The target was a short-chain dehydrogenase/reductase (SDR) from Agaricomycetes.

Target sequence: MPAAIFVIGAGPQIANAVATLFVKQAGFSVGLSSRSATNLERYKSLLPEGTKVATAVADANDPASCVRALEHLKSTLGPPSAILYNASSLSLGKKPILEYKPEDMEKHLRTSAVSGFTVLQWGVNNVVKDEEGRSALLVTGGGLSFQPRDGLSGLAAGKASLLNICKAFRVECPQIHVATVIVKGFVDKGDPYYASSVIAEEYWKLYAQKEDEWVFEVVH

Starting minibinder sequence: MSEREELRLLIAAVRKFYEDTDSEEAKRDAEELIRKYRENADDEEGRRKLIKEAKDMVEIMSYAH

Predicted complex (target, then binder):
Amino acid sequence: MPAAIFVIGAGPQIANAVATLFVKQAGFSVGLSSRSATNLERYKSLLPEGTKVATAVADANDPASCVRALEHLKSTLGPPSAILYNASSLSLGKKPILEYKPEDMEKHLRTSAVSGFTVLQWGVNNVVKDEEGRSALLVTGGGLSFQPRDGLSGLAAGKASLLNICKAFRVECPQIHVATVIVKGFVDKGDPYYASSVIAEEYWKLYAQKEDEWVFEVVH
Amino acid sequence: MSEREELRLLIAAVRKFYEDTDSEEAKRDAEELIRKYRENADDEEGRRKLIKEAKDMVEIMSYAH
């Protein structure tokens, strides 16, 4: 039975490129989750022809919906060998820090930190090794994981919290490969270094590491 | 490049992101900018403000992976 990768926070750039690479490298089946059933059908159509694909709608601001999506994908594809958490609480407007209301901050932390925690916890309890003995929980981060930007303090707080949560799993669950890829540039904007297909290679390299070579963090 | 052309290109990038995003918050932000563009792009001062706002949005898209 082929190994499966489940993606929470499916999208047309990094998430799709990672799923595609896992299919091409090792024939993975793919579980995709996002808020939009319409977008999920489009993302599914972008995967290599003949790929076994399942979809599940989830709102990353609702941790319970993420669990339901993961259970649905598992019931369809079997347990995953890889999980990618790629969701974020992105809005396109900058908001001065003094204009944030507590509920704005809560929403950012729920999407990134609480749902990310929930997905990682599910992953520790549910991932299985593939035929080569590999499994991994992979998390996308960025420059905001390390450094806030003017007007983006909520997103940055969520990303920083998620990174720290990943470190906690590394400490307390060392038998599970938990790792993060920190993407510091503009994806698919013409720079070959930041092409989503090139970035995806970092995720595969982390997944394919032998246990004695596991690293927690790659900065791309 | 003229400010009119620069703004048009920035708005096109925002429209493309609008089509791809699952974030209802990001969709609302993009719709509001597009509305402002339709209403204010012929005013030179309005155009400059829109360019700044659109550049901020395009920067923020770099954190959507």
């Amino acid at each position: 039975m082929p190994a499966a990768i489940f993606v929470i926070g499916a999208g047309p750039q990094i998430a799709n490129a990672v799923a595609t690479l896992f299919v091409k490298q090792a024939g993975f089946s793919v579980g995709l989750s996002s808020r939009s059933a319409t977008n999920l059908e489009r993302y599914k159509s972008l995967l290599p022809e003949g790929t076994k694909v399942a979809t599940a709608v989830a709102d990353a601001n609702d941790p319970a919906s993420c669990v339901r999506a993961l259970e649905h994908l598992k019931s369809t594809l079997g347990p995953p060998s890889a999980i990618l958490y790629n969701a974020s609480s992105l809005s396109l407007g900058k908001k001065p820090i003094l204009e944030y209301k507590p509920e704005d901050m809560e929403k950012h932390l729920r999407t990134s930190a609480v749902s990310g925690f929930t997905v990682l916890q599910w992953g520790v309890n549910n991932v299985v090794k593939d035929e080569e003995g590999r499994s991994a929980l992979l998390v996308t981060g960025g420059g905001l994981s390390f450094q806030p930007r003017d007007g983006l303090s909520g997103l940055a707080a969520g990303k920083a919290s998620l990174l720290n949560i990943c470190k906690a799993f590394r400490v307390e669950c060392p038998q599970i490969h938990v790792a993060t890829v920190i993407v510091k540039g503009f994806v698919d904007k013409g720079d070959p270094y930041y092409a989503s297909s090139v970035i995806a290679e970092e995720y595969w390299k982390l997944y394919a590491q032998k246990e004695d070579e596991w690293v927690f963090e790659v900065v791309h | 490049m003229s400010e009119r052309e620069e703004l048009r290109l920035l708005i096109a990038a925002v429209r493309k992101f609008y089509e791809d995003t699952d974030s209802e918050e990001a969709k609302r932000d993009a719709e509001e900018l597009i509305r402002k563009y339709r209403e204010n792009a012929d005013d030179e001062e309005g155009r400059r403000k829109l360019i700044k706002e659109a550049k901020d949005m395009v920067e923020i898209m770099s954190y959507a992976h």

All structures and binding effects described here are computed predictions, not experimental measurements.

## Step 1: D22L/E25K/E59K

Incorporating D22L/E25K/E59K into the binder was predicted to reduce affinity sharply. In the starting design, loop residue D22 hydrogen-bonded to the target's S34, N39 and R35 backbone. E25 on helix 2 formed a salt bridge with target K107, as did E59 on helix 3 with target K94 and R149.

The variant could not be placed reliably. Leucine's side chain cannot hydrogen-bond, and the lysines probably brought positive charge up against positive charge. The starting design remained the incumbent, the best so far.

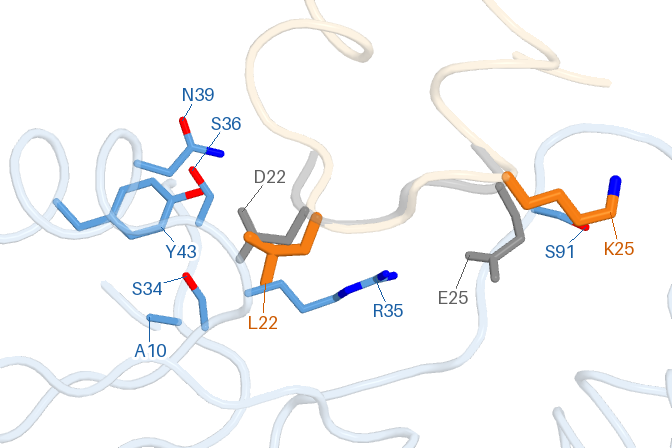
D22L and E25K laid onto the earlier pose near target S34, R35 and N39, with old side chains gray, new ones orange and target residues blue. These views use one predicted model apiece and draw its polar contacts as dashes; the text follows the consensus of the predictions, so the two can differ.

## Step 2: D22Q/A26L

With D22Q/A26L, the modelled complex formed less readily, and its geometry was uncertain. Glutamine kept position 22 polar but added length and removed the charge. On helix 2, the binder's small A26 had rested against target L92, where leucine may have been too bulky. Either mutation could have been responsible.

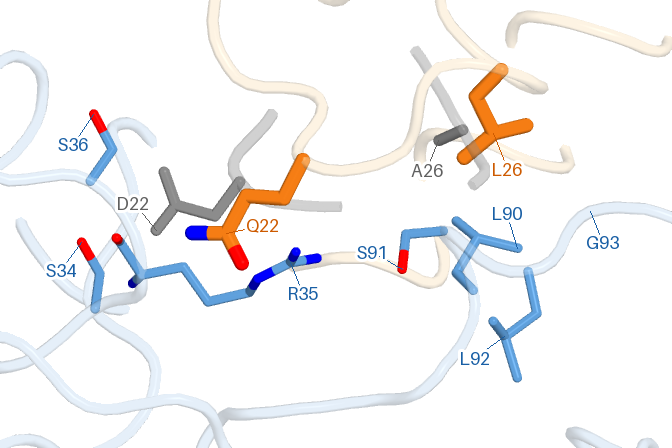
D22Q and A26L with target S34, R35, L90 and L92.

## Step 3: D22S/E25D/I60V

Relative to the incumbent, D22S/E25D/I60V seemed to leave predicted binding about the same, and it was not kept. S22 gave up the aspartate's hydrogen bonds, while D25 preserved the bridge to target K107. On helix 3, I60 had nestled against target L92, G93 and L152, and valine still reached both leucines. Conserving charge and hydrophobic character may have made the shorter side chains tolerable.

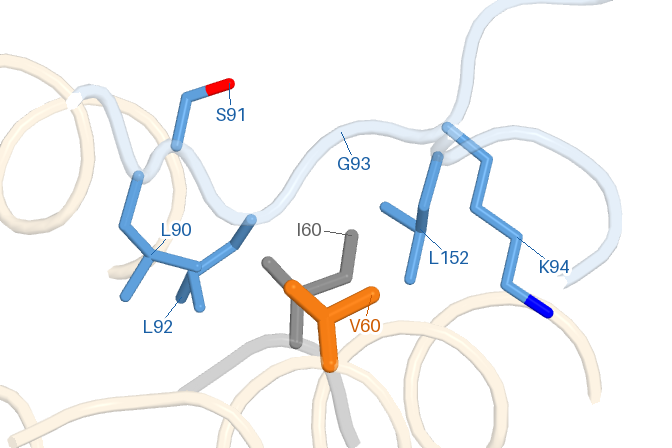
I60V among target L92, G93, K94 and L152.

## Step 4: D56H/E59D/I60W

Assessed against the target, the D56H/E59D/I60W variant was expected to bind far less strongly than the incumbent. No dependable pose emerged. Histidine removed the helix 3 acid that had paired with target K94, and E59D shortened a neighboring one. Tryptophan may also have overfilled the space by target L92 and L152.

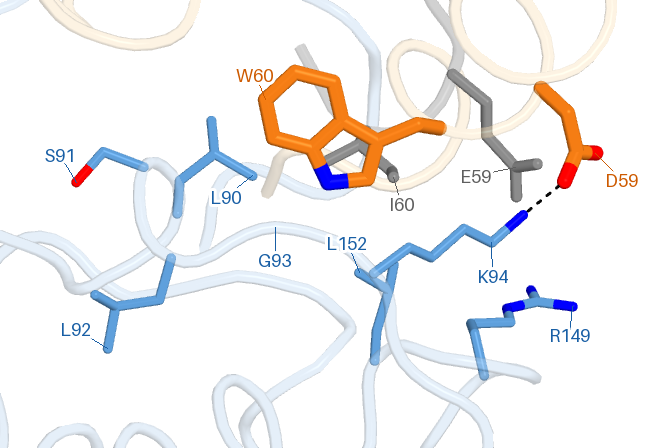
I60W and E59D near target L92, K94, R149 and L152.

## Step 5: D29I/H65R

Introducing D29I/H65R lowered predicted affinity and left the binder's placement unclear. D29 on helix 2 had hydrogen-bonded to the backbone of target L92 and G93, which an isoleucine side chain cannot do. The terminal H65 had lain against target I14, T140 and V183, a largely nonpolar spot that might not suit a long, charged arginine.

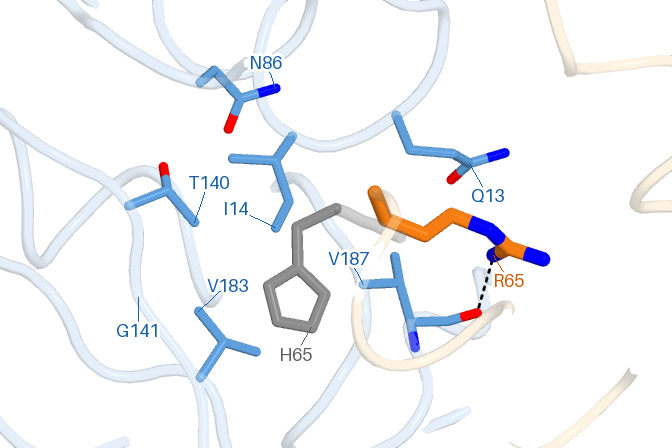
H65R beside target I14, N86, T140 and V183.

## Step 6: D22Y/E24Y/H65V

Upon mutation to D22Y/E24Y/H65V, the complex was computed to form less readily. E24 on helix 2 had only grazed target R35, so more was apparently at stake in D22's hydrogen bonds and H65's packing. Without a trustworthy structure, the cause stayed open.

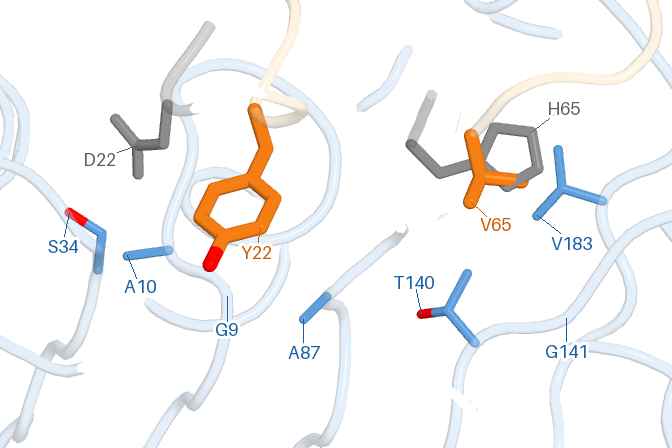
H65V and D22Y with target A10, S34, T140 and V183.

## Step 7: M57A/H65N

Compared with the incumbent, M57A/H65N appeared to favor complex formation in the model. A57 on helix 3 still touched target L92, as methionine had. N65 kept the main-chain hydrogen bond to target I14 and traded packing on I14 and V183 for a hydrogen bond to the target's N86 backbone. A compact amide may suit that exposed backbone, though the mutations were not tested separately. This variant became the incumbent.

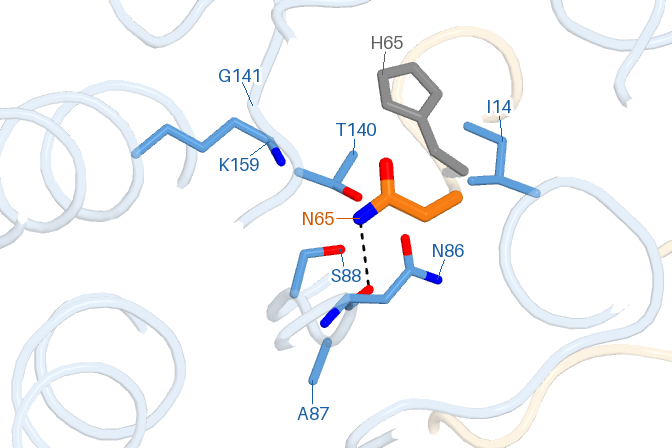
H65N near target I14, N86 and T140.

## Step 8: E19V/A26G/K27R

The E19V/A26G/K27R variant was predicted to bind much more weakly than the incumbent, with no settled pose. E19 on helix 1 had made a backbone hydrogen bond with target R42, A26 had only skimmed target L90 and L92, and K27 had no lasting partner. These sparse contacts did not explain so large a drop. Valine and glycine may have destabilized the binder's helices in this combination.

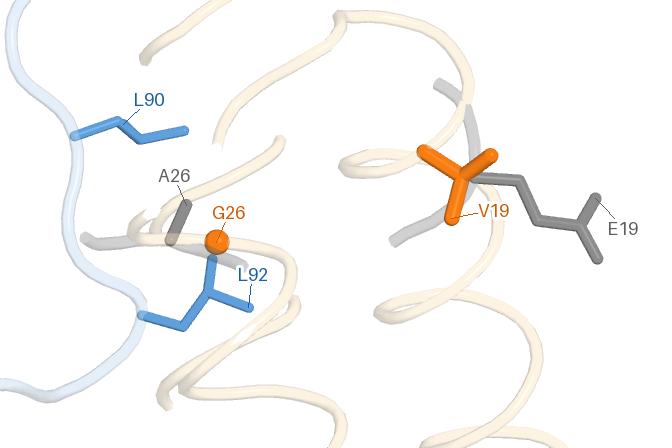
A26G and E19V laid onto the earlier pose, with target L90 and L92.

## Step 9: D22S/S23N/I60T/N65H

Incorporating D22S/S23N/I60T/N65H did not appreciably alter predicted affinity. The new polar side chains found target backbone: S22 at A10, N23 at S88 as well as the existing L90, and T60 at G93. H65 regained its earlier packing. Elsewhere, the binder's F17 lost contact with target L90, and D56 lost its salt bridge to target K94. Gains and losses may have cancelled, and the incumbent stayed.

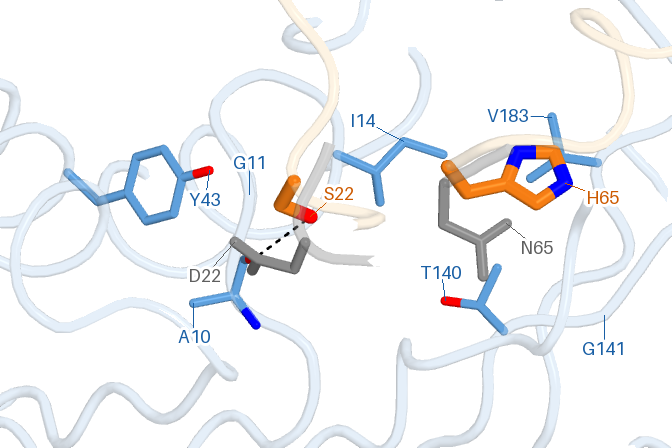
N65H and D22S with target A10, I14, Y43 and V183.

## Step 10: D20Y/I60H/S62W/Y63Q

With D20Y/I60H/S62W/Y63Q, the modelled complex formed far less readily and had no reliable arrangement. Tyrosine removed the acid that paired helix 1 with target R42. On helix 3, polar residues replaced I60 and Y63, which had covered target leucines including L152, while tryptophan replaced a small serine against target F186. Lost hydrophobic contact and crowding were both plausible.

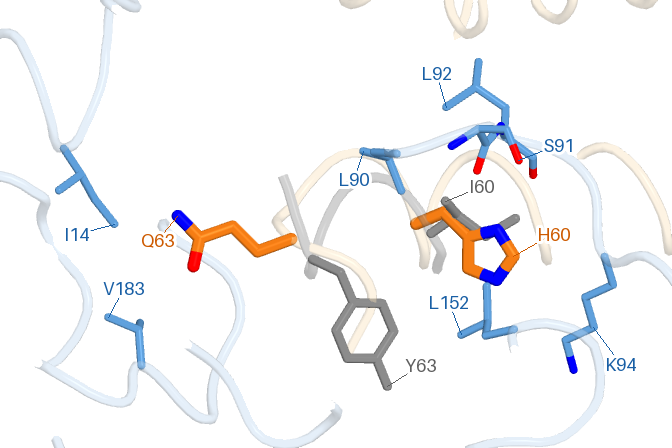
I60H and Y63Q near target L90, L92, L152 and V183.

## Step 11: D20N/K27R/E59D

Relative to the incumbent, D20N/K27R/E59D seemed to promote predicted complex formation. Position 20 left target P12, R42 and Y43 to sit against F186, suggesting that the binder had shifted. D59 formed salt bridges with target K94 and R149, where E59 had by then reached only K94.

R27 came close to target R42, a like-charge pairing that the other changes perhaps outweighed. All three mutations were carried forward. K27R and E59D had each appeared in a losing variant, a reminder that a poor combination does not condemn every member.

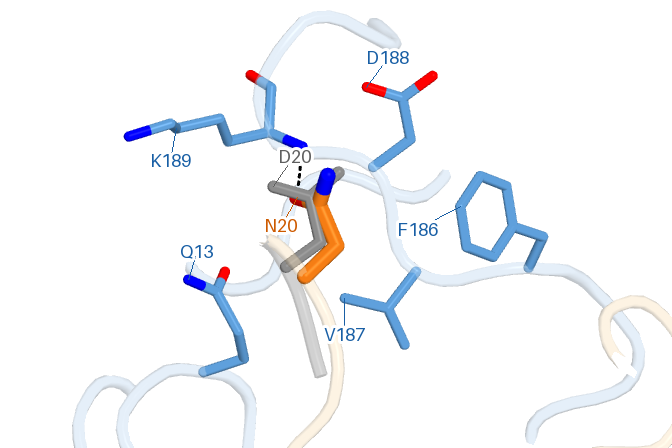
D20N, with the old binder laid onto the new pose, near target Q13, F186 and V187.

## Step 12: E25D/A26G/E31K/M61I

When assessed for binding, the E25D/A26G/E31K/M61I variant was expected to hold the target more strongly than the incumbent. D25 turned a glancing contact with target R35 into a salt bridge, and I61 on helix 3 settled against target F186, which methionine had only brushed. Position 31 stayed out of contact.

G26 exchanged alanine's packing for a main-chain hydrogen bond with target L90. Glycine had been part of a large loss in step 8, but in this setting it may have allowed a closer approach. All four mutations were kept.

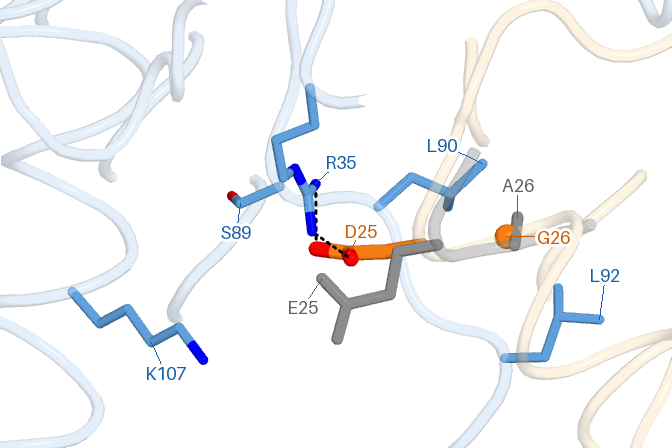
E25D and A26G with target R35, L90, L92 and K107.

## Step 13: S23T/S62K/Y63H

Adding S23T/S62K/Y63H boosted predicted affinity and produced a new incumbent. T23 stayed against target L90 but lacked serine's hydrogen bond, K62 made no persistent contact, and H63 lay against target R149 as tyrosine had. These contacts offered no clear explanation, although the binder's N65 did gain a hydrogen bond to the backbone of target V183.

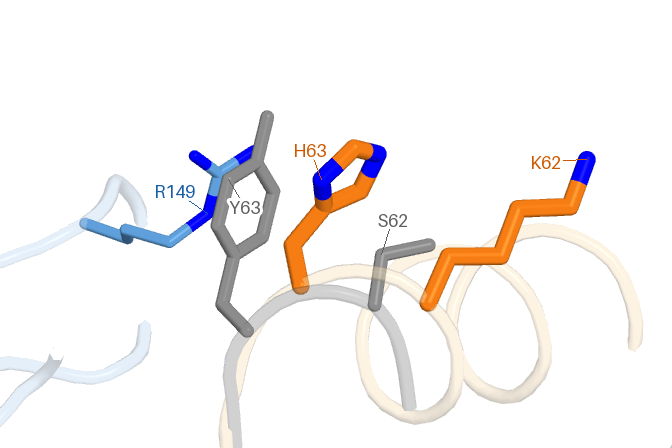
Y63H and S62K with target R149.

## Step 14: Y18E/A41G

After Y18E/A41G, the complex was computed to form about as readily as before. Neither position 18 on helix 1 nor position 41 in a loop engaged the target steadily, before or after, which fitted the neutral result. The mutations were not retained.

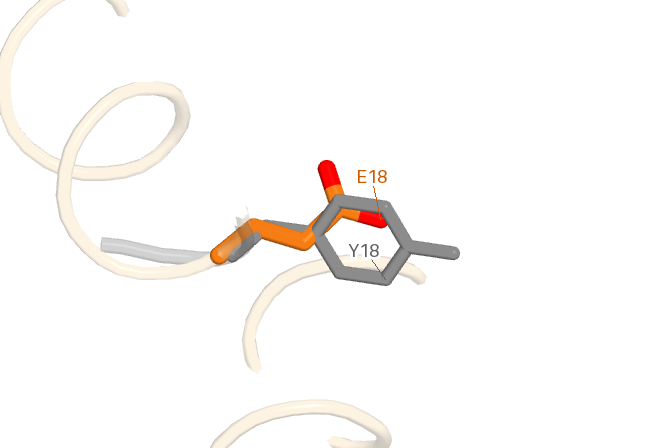
Y18E, with no target residue close enough to be drawn.

## Step 15: F17Y/E19Y/D22Y/A57M

Against the incumbent, F17Y/E19Y/D22Y/A57M appeared to strongly disfavor complex formation, and the model found no convincing pose. By now the binder's D22 hydrogen-bonded to target N86 and the backbone of Q13, I14 and A15. Such a run of backbone amides suits a small carboxylate and probably could not accommodate tyrosine. F17Y also added a hydroxyl to a helix 1 ring surrounded by target L90, L92 and F186, while A57M restored bulk beside target L92.

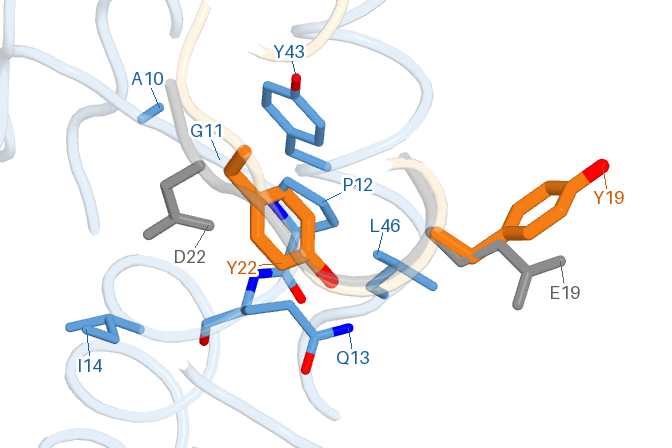
D22Y and E19Y laid onto the earlier pose near target G11, P12, Q13 and I14.

## Step 16: N20S/T21L/T23H/E24L

The N20S/T21L/T23H/E24L variant was predicted to bind less strongly than the incumbent. L24 still touched target R35 but lost glutamate's salt bridge to it and the hydrogen bonds to target S34 and the R35 backbone. S20 gave up asparagine's bond to the target's K189 backbone, L21 made only faint contacts, and neighboring D22 lost its bonds to target A15 and N86. A new hydrogen bond from H23 to target S88 apparently did not compensate.

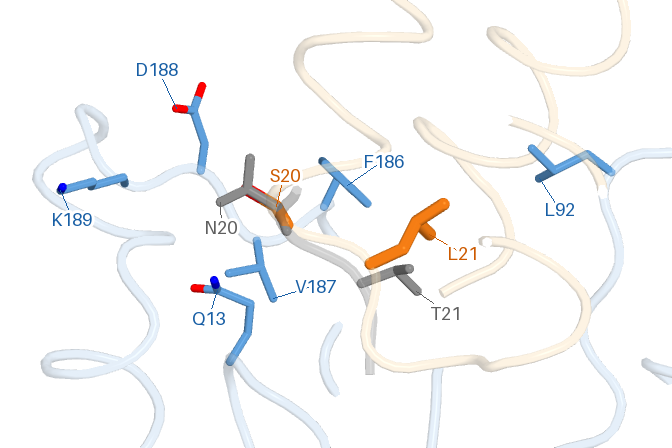
N20S and T21L near target Q13, F186, V187 and K189.

## Step 17: G26Y/A30I/N65V

Incorporating G26Y/A30I/N65V cut predicted affinity steeply. Y26 and I30 both packed against target L92, but glycine's main-chain bond to target L90 disappeared, and the binder's F17 and T23 lost contacts with that loop. V65 touched target V183 without replacing asparagine's hydrogen bonds to the V183 and G185 backbone. The added bulk may have pushed the binder off its more precise contacts.

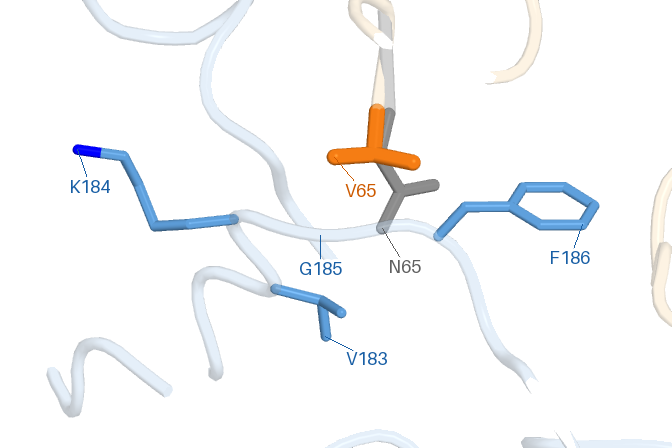
N65V beside target V183, K184, G185 and F186.

## Step 18: E19I/A30S/I60Y/N65D

With E19I/A30S/I60Y/N65D, the modelled complex formed much less readily and could not be positioned with confidence. E19 and A30 had been marginal to the interface, making the other positions likelier causes. Tyrosine may not have fitted I60's niche by target L92 and L152, and aspartate lacked the amide that lets N65 donate hydrogen bonds.

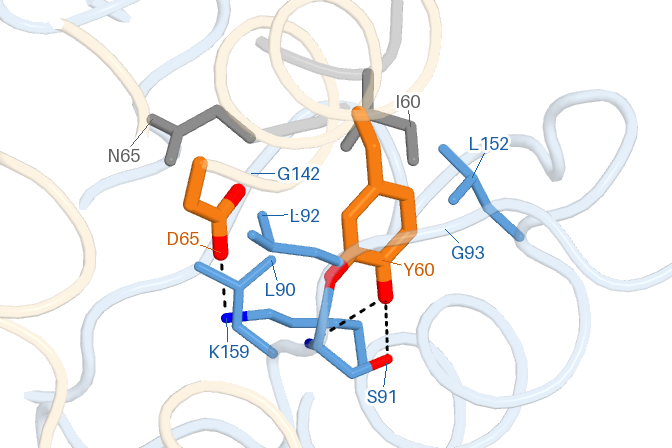
N65D and I60Y with target L90, L92, L152 and K159.

## What the predictions favored

The best design came from step 13 and was predicted to bind far better than the start, with a confidently modelled interface. It carried D20N/S23T/E25D/A26G/K27R/E31K/M57A/E59D/M61I/S62K/Y63H/H65N.

Final sequence: MSEREELRLLIAAVRKFYENTDTEDGRRDAKELIRKYRENADDEEGRRKLIKEAKDAVDIIKHAN

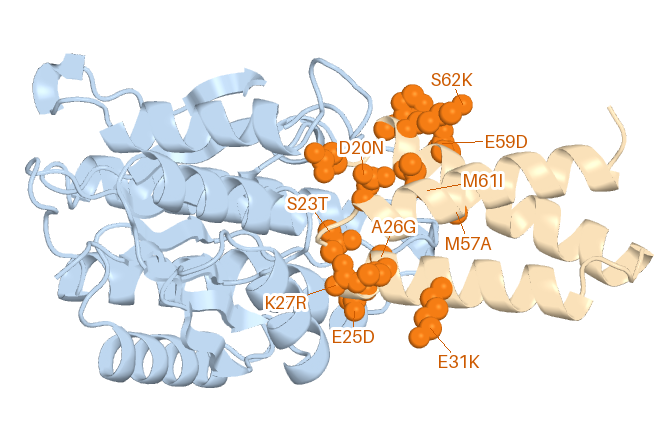
The final complex, with the target pale blue, the binder pale orange and side chains that differ from the start as orange spheres.

Because mutations always came in groups, preferences at single positions are inferences. The predictions favored hydrophobic cover for target L90, L92, L152 and F186, supplied by the binder's F17, A57, I60 and I61. At position 60, valine and threonine appeared tolerable, whereas tryptophan, histidine and tyrosine occurred only in much poorer variants.

Around that patch, the models favored acids facing the target's basic residues: E24 and D25 by R35, and D56 and D59 by K94. They also favored compact residues that hydrogen-bond to target backbone: N20 with K189, D22 with Q13 through A15, G26 with L90, D29 with L92, and N65 with V183 and G185. Serine at 22 and histidine at 65 were tolerated in earlier designs.

The predictions argued against larger side chains at binder positions 22 and 26, aromatic rings at 60, lysine at 25 and 59 together, and arginine, valine or aspartate at 65. Above all, they discouraged trading a well-placed hydrogen bond or salt bridge for extra hydrophobic bulk.